Side-chain replacements in a nanobody against an Enterococcus DUF2969 protein

The target was a DUF2969 family protein from Enterococcus, or possibly one domain of it.

Target sequence: MSKKNKDIEVRIEETNRTIKGTNYVINQLSIGKKLVGEVMTLGAKEHEAFLGDEDLGSYKSVDLAIEAILLQHNLHD

Starting nanobody: QLQLVESGGGLVQAGGSMRLSCAASRNIADDSVGWHRQAPGKQRELVAKIHGGDIYYADSVKGRFTISRDNTKNTVYLQMNSLKVEDTAVYYCAAFTVSEGVLYWGQGTQVTVSS

The two are predicted to dock like this:
């Protein structure tokens, strides 16, 4: 039996980026070979999610931000 | 790997109630688990989500739907009350955790609300 929705496997890589003198933790998301989005940690409960150039808003945890990116990607895919 | 199986859908009159179940093949206490729905010709939308002690509802279902979890049965429920014709859709369960890095989907269960 075929599923209408495919399970989505994501690879998550933590890095750092300095913007205007401030260092931010970045979680980069890849599906297969494609970098699809990233999460920028602005504070303990403030994580900004991006799908490509699209700002999806702020989330209380990295987990929730990553999930939001995957769900948005699934809609456009 | 995780399998999700939805059940409990069917035909119901407007104003009625229905409970959907999402049974998981492993413990999902740490997963973000959500119910999504898709009506014909429309985009899939998140209806309700539970992650730890945090619960989310879409505005269109607040006060009518309740999400809950029974970790002893690896099952998440959606209690749907005061059902409307516009609630007609296929309802899907989805689960995600960063530690596994996979967004899993069930196959869906049809809910049809008749006037």
């Amino acid at each position: 039996m075929s599923k209408k929705n495919k399970d989505i496997e994501v690879r998550i890589e933590e890095t750092n980026r300095t913007i205007k003198g401030t260092n931010y933790v970045i979680n980069q998301l890849s599906i297969g070979k494609k970098l699809v989005g990233e999460v920028m940690t602005l504070g303990a409960k403030e994580h900004e999610a991006f799908l490509g150039d699209e700002d999806l808003g702020s989330y209380k945890s990295v987990d929730l931000a990553i999930e939001a990116i995957l769900l948005q990607h699934n809609l456009h895919d | 790997q995780l399998q999700l199986v939805e059940s409990g859908g069917g035909l119901v009159q407007a104003g009625g109630s229905m409970r959907l179940s999402c049974a998981a093949s492993r413990n999902i206490a740490d997963d973000s688990v959500g119910w999504h729905r898709q009506a014909p010709g429309k985009q899939r939308e998140l209806v309700a989500k539970i992650h730890g002690g945090d619960i989310y509802y879409a505005d269109s279902v607040k006060g009518r739907f309740t999400i809950s979890r029974d970790n002893t049965k690896n099952t998440v429920y959606l209690q749907m009350n005061s059902l409307k014709v516009e609630d007609t859709a296929v309802y899907y369960c989805a689960a995600f955790t960063v530690s596994e890095g996979v967004l899993y989907w069930g196959q869906g269960t049809q809910v049809t609300v008749s006037s």

The site on the target comprised a strand from D7 to I12, the loop before it, and a helix bearing acidic D63 and E67 among hydrophobic L64, I66, L70, L71 and L75. All structures and effects on binding described here were computed, not measured. Residues are numbered sequentially along each chain, with no antibody scheme.

In the starting nanobody, CDR3 lay along the target strand, with backbone hydrogen bonds from its G101 to target V10 and from its L103 to target I8. The binder's F96 and L103 side chains rested against the helix, while its S32 and K49 engaged target E67. Each candidate was made from the best design so far, the current lead, and compared with it.

1. Replacing V with L at position 98 and G with L at position 101, both in CDR3, gave higher predicted affinity. L98 lay against target D63, as valine had. L101 kept the backbone hydrogen bond to target V10 and added packing against V10 and I12, while framework R44 gained contacts with target N74 and L75. Extra buried surface may have helped, although neither replacement was tested alone. This candidate became the current lead.

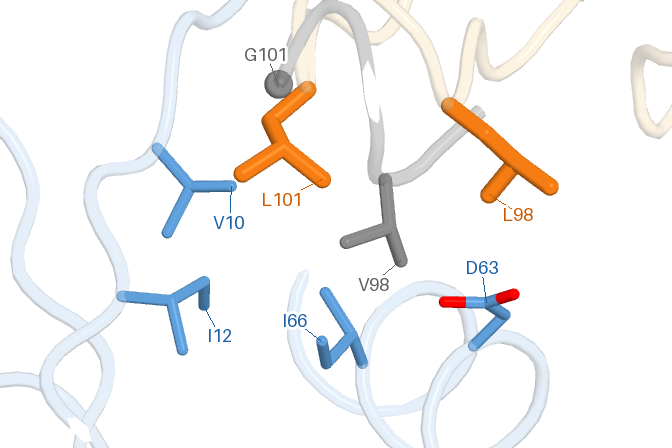
G to L at position 101 and V to L at position 98, with old side chains gray, new ones orange, and target V10, I12, D63 and I66 blue. Each close-up shows one of several predicted models, with close polar atoms joined by dashes; the description keeps to bonds found in a majority of the models.

2. The candidate combined S to Y at position 32 in CDR1 with L to W at position 103 and Y to R at position 104 in CDR3. Predicted affinity was far lower, and no reliable complex emerged. In the current lead, S32 hydrogen-bonded to target E67, L103 met target L70 and L71, and Y104 lay against target D7. The new rings may have been too bulky.

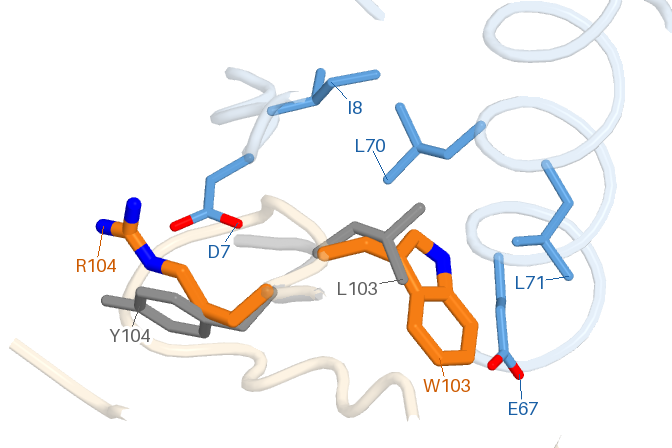
L to W at position 103 and Y to R at position 104, overlaid on the lead's pose near target D7, I8, L70 and L71.

3. With F to Y at position 96 and L to Y at position 101, predicted affinity was much lower. F96 had occupied a largely hydrophobic patch formed by target V10, I66, E67 and L70, where an added hydroxyl might be hard to accommodate. The candidate's placement was uncertain, however, and the larger side chain at 101 could also have been responsible.

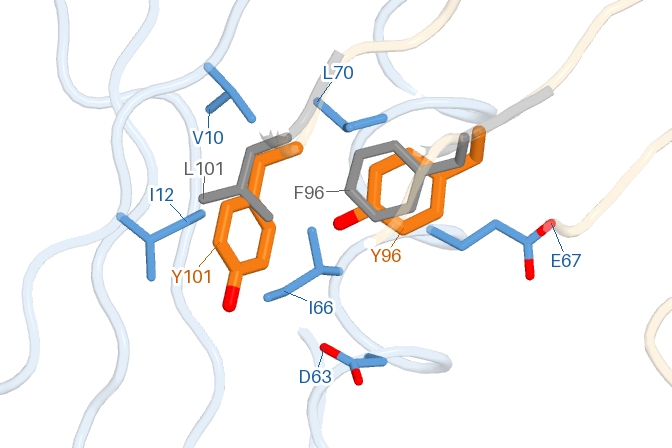
F to Y at position 96 and L to Y at position 101, with target V10, I12, I66 and L70.

4. A single replacement, L to E at position 98, lowered predicted affinity sharply. Glutamate still touched target D63, but now brought a negative charge close to another. Repulsion was the likely cost, and one that neutral leucine did not pay.

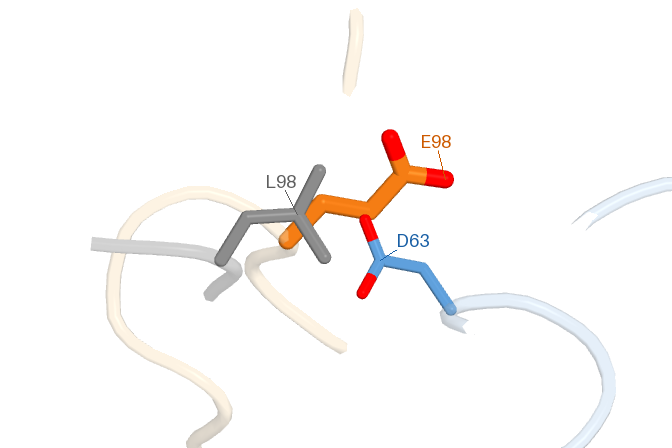
L to E at position 98, beside target D63.

5. Changing F to W at position 96, L to K at position 101 and L to V at position 103 left predicted affinity far lower. The original residues had all contributed hydrophobic packing against the target's strand or helix. Enlarging one, charging another and shortening the third plausibly spoiled that fit, but there was no dependable structure to confirm it.

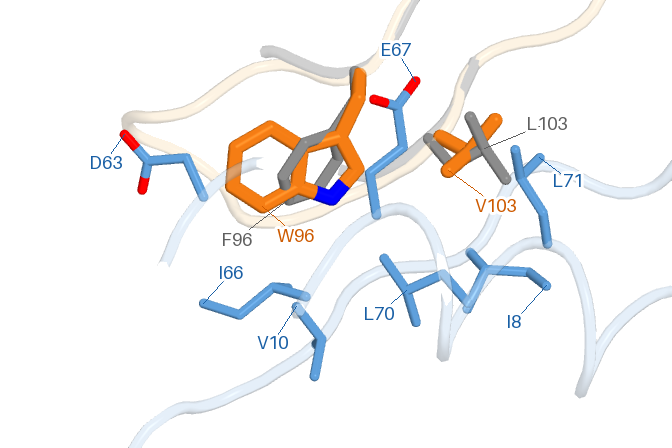
F to W at position 96 and L to V at position 103, overlaid on the lead's pose near target I66, L70 and L71.

6. In CDR2, H to Y at position 51 produced higher predicted affinity. Histidine had only grazed target L64, whereas tyrosine lay against both D63 and L64 and hydrogen-bonded to D63. Its longer reach and hydroxyl donor apparently suited a spot where a carboxylate adjoined a hydrophobic side chain. Y51 was carried forward in the current lead.

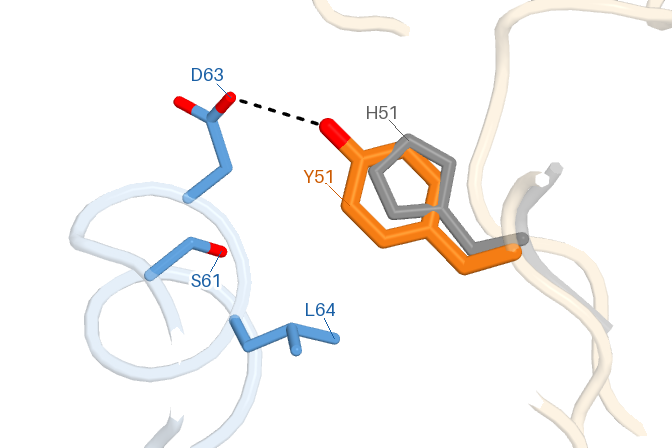
H to Y at position 51, with target S61, D63 and L64.

7. After F to H at position 96, predicted affinity was much lower. The nanobody could no longer be placed with confidence. Histidine retained a ring, but a smaller and more polar one, probably a poor partner for target V10, I66 and L70. Because this replacement stood alone, it showed that position 96 itself was sensitive.

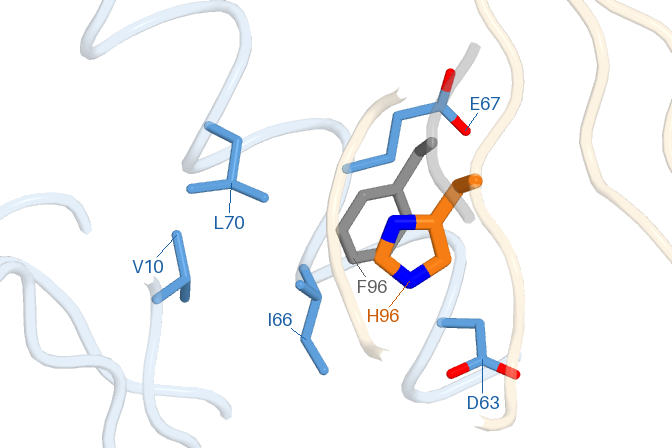
F to H at position 96, among target V10, I66, E67 and L70.

8. This candidate carried L to N at position 101, L to N at position 103 and Y to L at position 104, and its predicted affinity was far lower. No binding mode was well defined. Asparagine could in principle keep the backbone bonds to the target strand, but its amide seemed a weak substitute for leucine against target L70 and L71.

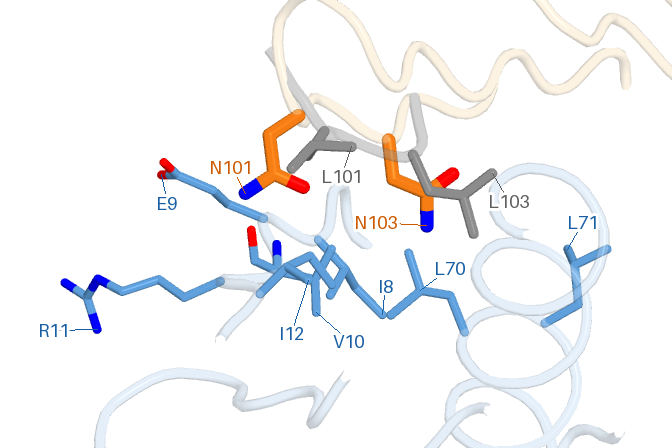
L to N at positions 101 and 103, overlaid on the lead's pose near target I8, V10, L70 and L71.

9. K to T at position 49, in CDR2, made predicted affinity much lower. Lysine had lain against target E67 and formed a salt bridge with it. Short, neutral threonine could not supply that charge pairing, which probably explained why the candidate had no convincing bound arrangement.

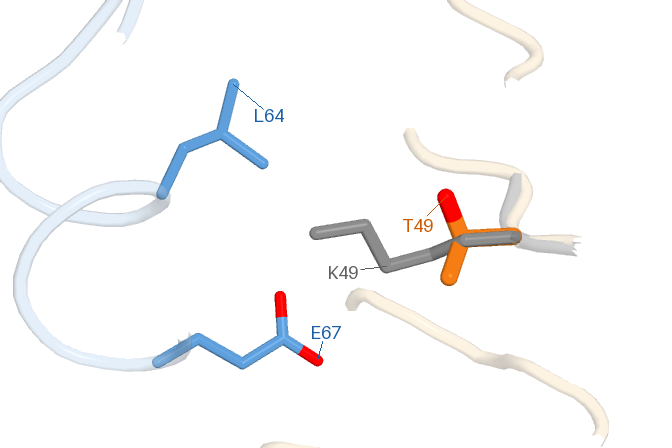
K to T at position 49, overlaid on the lead's pose near target L64 and E67.

10. D to K at position 54 in CDR2 was paired with E to R at position 100 in CDR3. Predicted affinity fell steeply, and the complex was poorly defined. D54 had only brushed target K60, as E100 had target E9, so the contacts did not explain a loss this large.

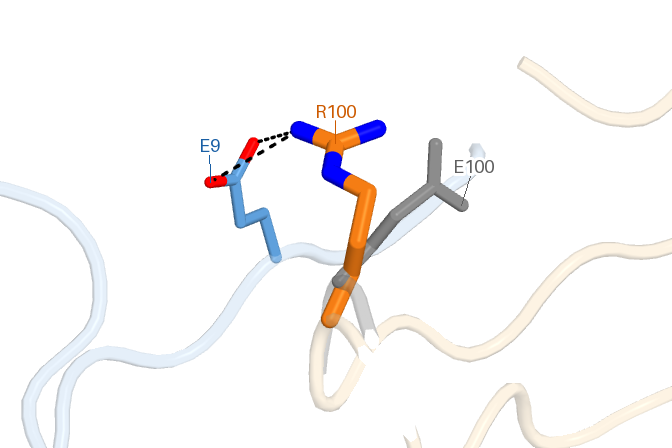
E to R at position 100, near target E9.

11. Together, S to K at position 32, Y to W at position 51 and F to Y at position 96 gave far lower predicted affinity. The replacements removed the hydroxyls that had bonded to target E67 and D63 and added one at the hydrophobic patch. Without a trustworthy structure, any of them could have been at fault.

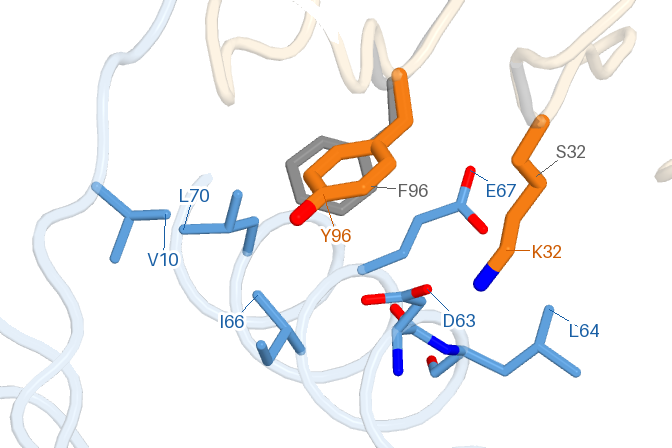
F to Y at position 96 and S to K at position 32, overlaid on the lead's pose near target D63, I66, E67 and L70.

12. The replacements were L to M at position 98 and L to I at position 101. Predicted affinity came out much lower. Methionine stayed against target D63, and isoleucine touched target V10 and I12 but lost the backbone hydrogen bond to V10. Framework Q43 and R44 also lost contacts with target L75 and N74, respectively. Disturbed strand pairing may have outweighed the added packing.

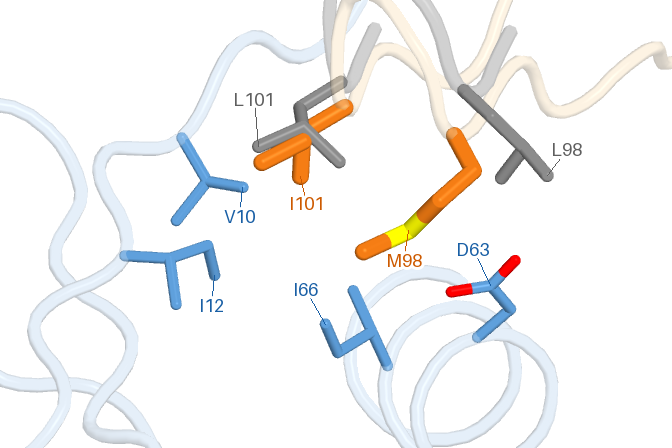
L to I at position 101 and L to M at position 98, with target V10, I12, D63 and I66.

13. When E to Q at position 100 accompanied L to S at position 103, predicted affinity was far lower. The bound orientation became uncertain. E100 had made little contact, so the likelier cause was the loss of leucine beside target L70 and L71, a surface that small, polar serine could hardly cover.

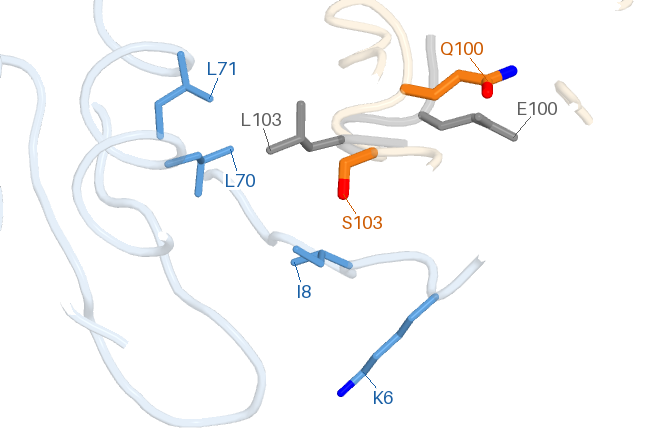
L to S at position 103 and E to Q at position 100, with target K6, I8, L70 and L71.

14. A candidate with S to D at position 32, Y to T at position 51 and L to I at position 103 had much lower predicted affinity. It yielded no reliable pose. Judging from the current lead, aspartate would have faced the like charge of target E67, and threonine would have lacked tyrosine's reach toward target D63 and L64.

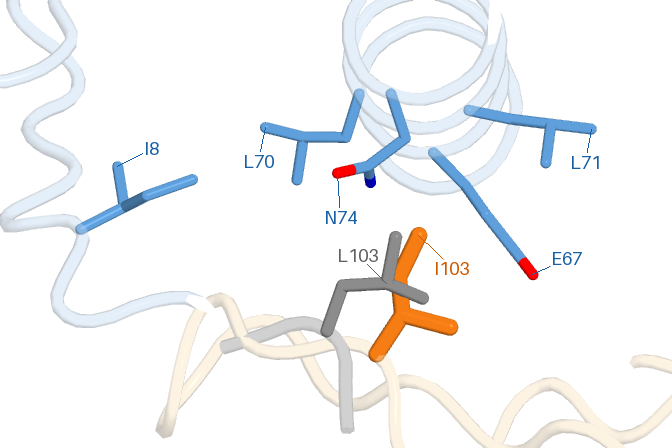
L to I at position 103, with target I8, E67, L70, L71 and N74.

15. L to D at position 98 brought a large drop in predicted affinity. Aspartate remained against target D63, again placing like charges together. New packing on target N5, I8 and I12 evidently did not compensate, and framework contacts with target L75 were lost. Both acidic residues had now fared badly here on their own, strengthening the case for repulsion.

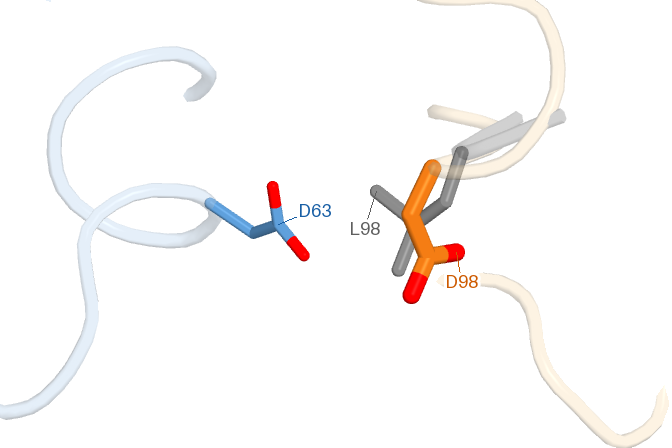
L to D at position 98, beside target D63.

16. Within CDR3, F to H at position 96, L to W at position 101 and L to I at position 103 resulted in far lower predicted affinity. No credible complex was obtained. Histidine at the target's hydrophobic patch had already been damaging alone in candidate 7, so this result said little about the other replacements.

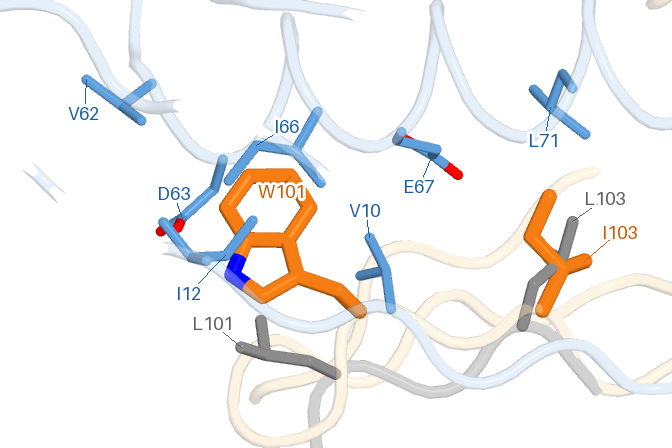
L to I at position 103 and L to W at position 101, overlaid on the lead's pose near target V10, I12, I66 and L71.

17. For S to H at position 32, F to Y at position 96 and L to Y at position 103, predicted affinity was much lower. Each put a larger side chain toward the target helix around E67, L70 and L71. Crowding was a reasonable inference, though the modelled complex was too uncertain to show it.

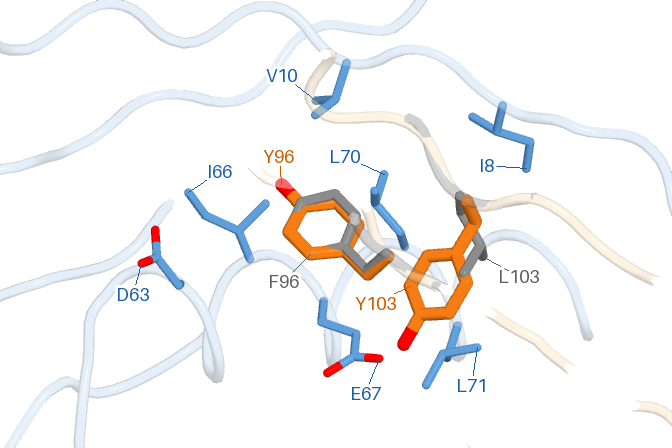
F to Y at position 96 and L to Y at position 103, overlaid on the lead's pose near target I66, E67, L70 and L71.

18. D to E at position 54, E to D at position 100 and L to G at position 101 were made together, and predicted affinity was higher. E54 still only skimmed target K60, D100 had no steady contact, and the restored glycine kept the backbone bond to target V10. Elsewhere, binder L103 regained packing on target I8, Y92 met target K4, and W105 gained a backbone hydrogen bond to target K3, while K49 lost its packing on target E67 but kept the salt bridge. Glycine may have let the loop settle differently, but its effect was not isolated. All three replacements entered the current lead.

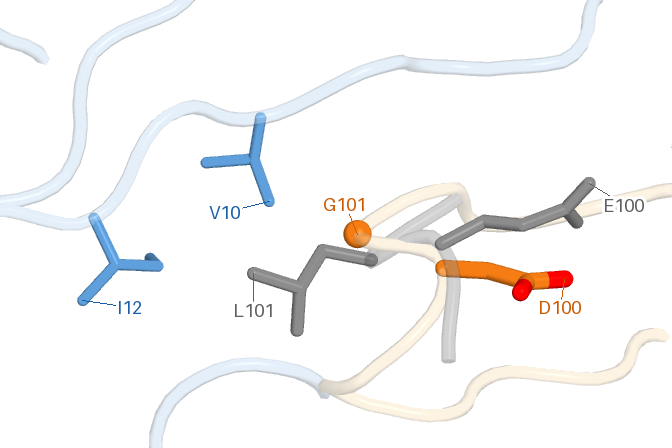
L to G at position 101 and E to D at position 100, with target V10 and I12.

19. Introducing L to Y at position 98 and Y to H at position 104 made predicted affinity far lower. L98 had rested on target D63 and Y104 on target D7. Added bulk at the former site or reduced coverage at the latter might have mattered, but the candidate could not be positioned reliably.

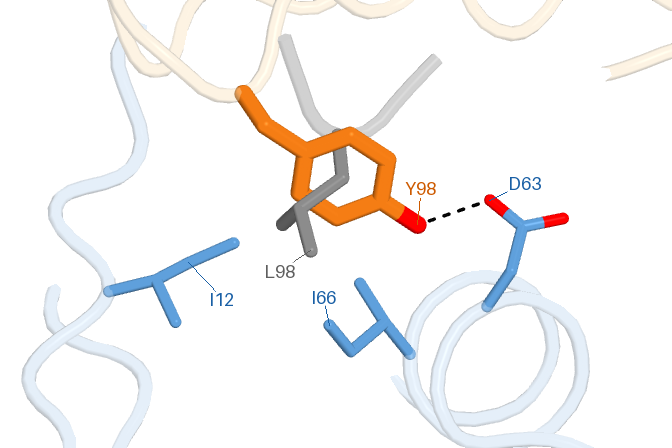
L to Y at position 98, with target I12, D63 and I66.

The best design overall was candidate 18, with far higher predicted affinity than the start and a confidently modelled interface. It carried H to Y at position 51, D to E at position 54, V to L at position 98 and E to D at position 100.

Final nanobody: QLQLVESGGGLVQAGGSMRLSCAASRNIADDSVGWHRQAPGKQRELVAKIYGGEIYYADSVKGRFTISRDNTKNTVYLQMNSLKVEDTAVYYCAAFTLSDGVLYWGQGTQVTVSS

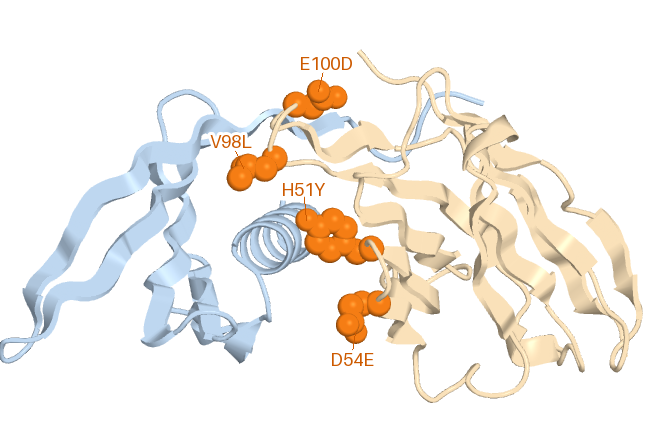
The final complex, with the target pale blue, the binder pale orange, and side chains that differ from the start as orange spheres.

The predictions favored a binder that matched both the acidic and the hydrophobic parts of the target helix. For target E67, that meant positively charged K49 and the small hydrogen-bonding S32. Around target D63 and L64, it meant the ring and hydroxyl of Y51 and a neutral aliphatic residue such as L98. F96 and L103 covered the hydrophobic surface between helix and strand, although positions 32 and 103 were only ever changed alongside others.

Along the target strand, the predictions favored intact backbone pairing from binder positions 101 and 103, with no side chain required at 101. Binder Y104 lay against target D7, and framework R44 and W105 extended the interface to the target's loop and helix. The clearest things to avoid were an acidic residue at 98, a smaller polar ring at 96 and loss of the lysine at 49. Less directly, the predictions also argued against bulky or charged residues at 32 and against replacing the leucine at 103.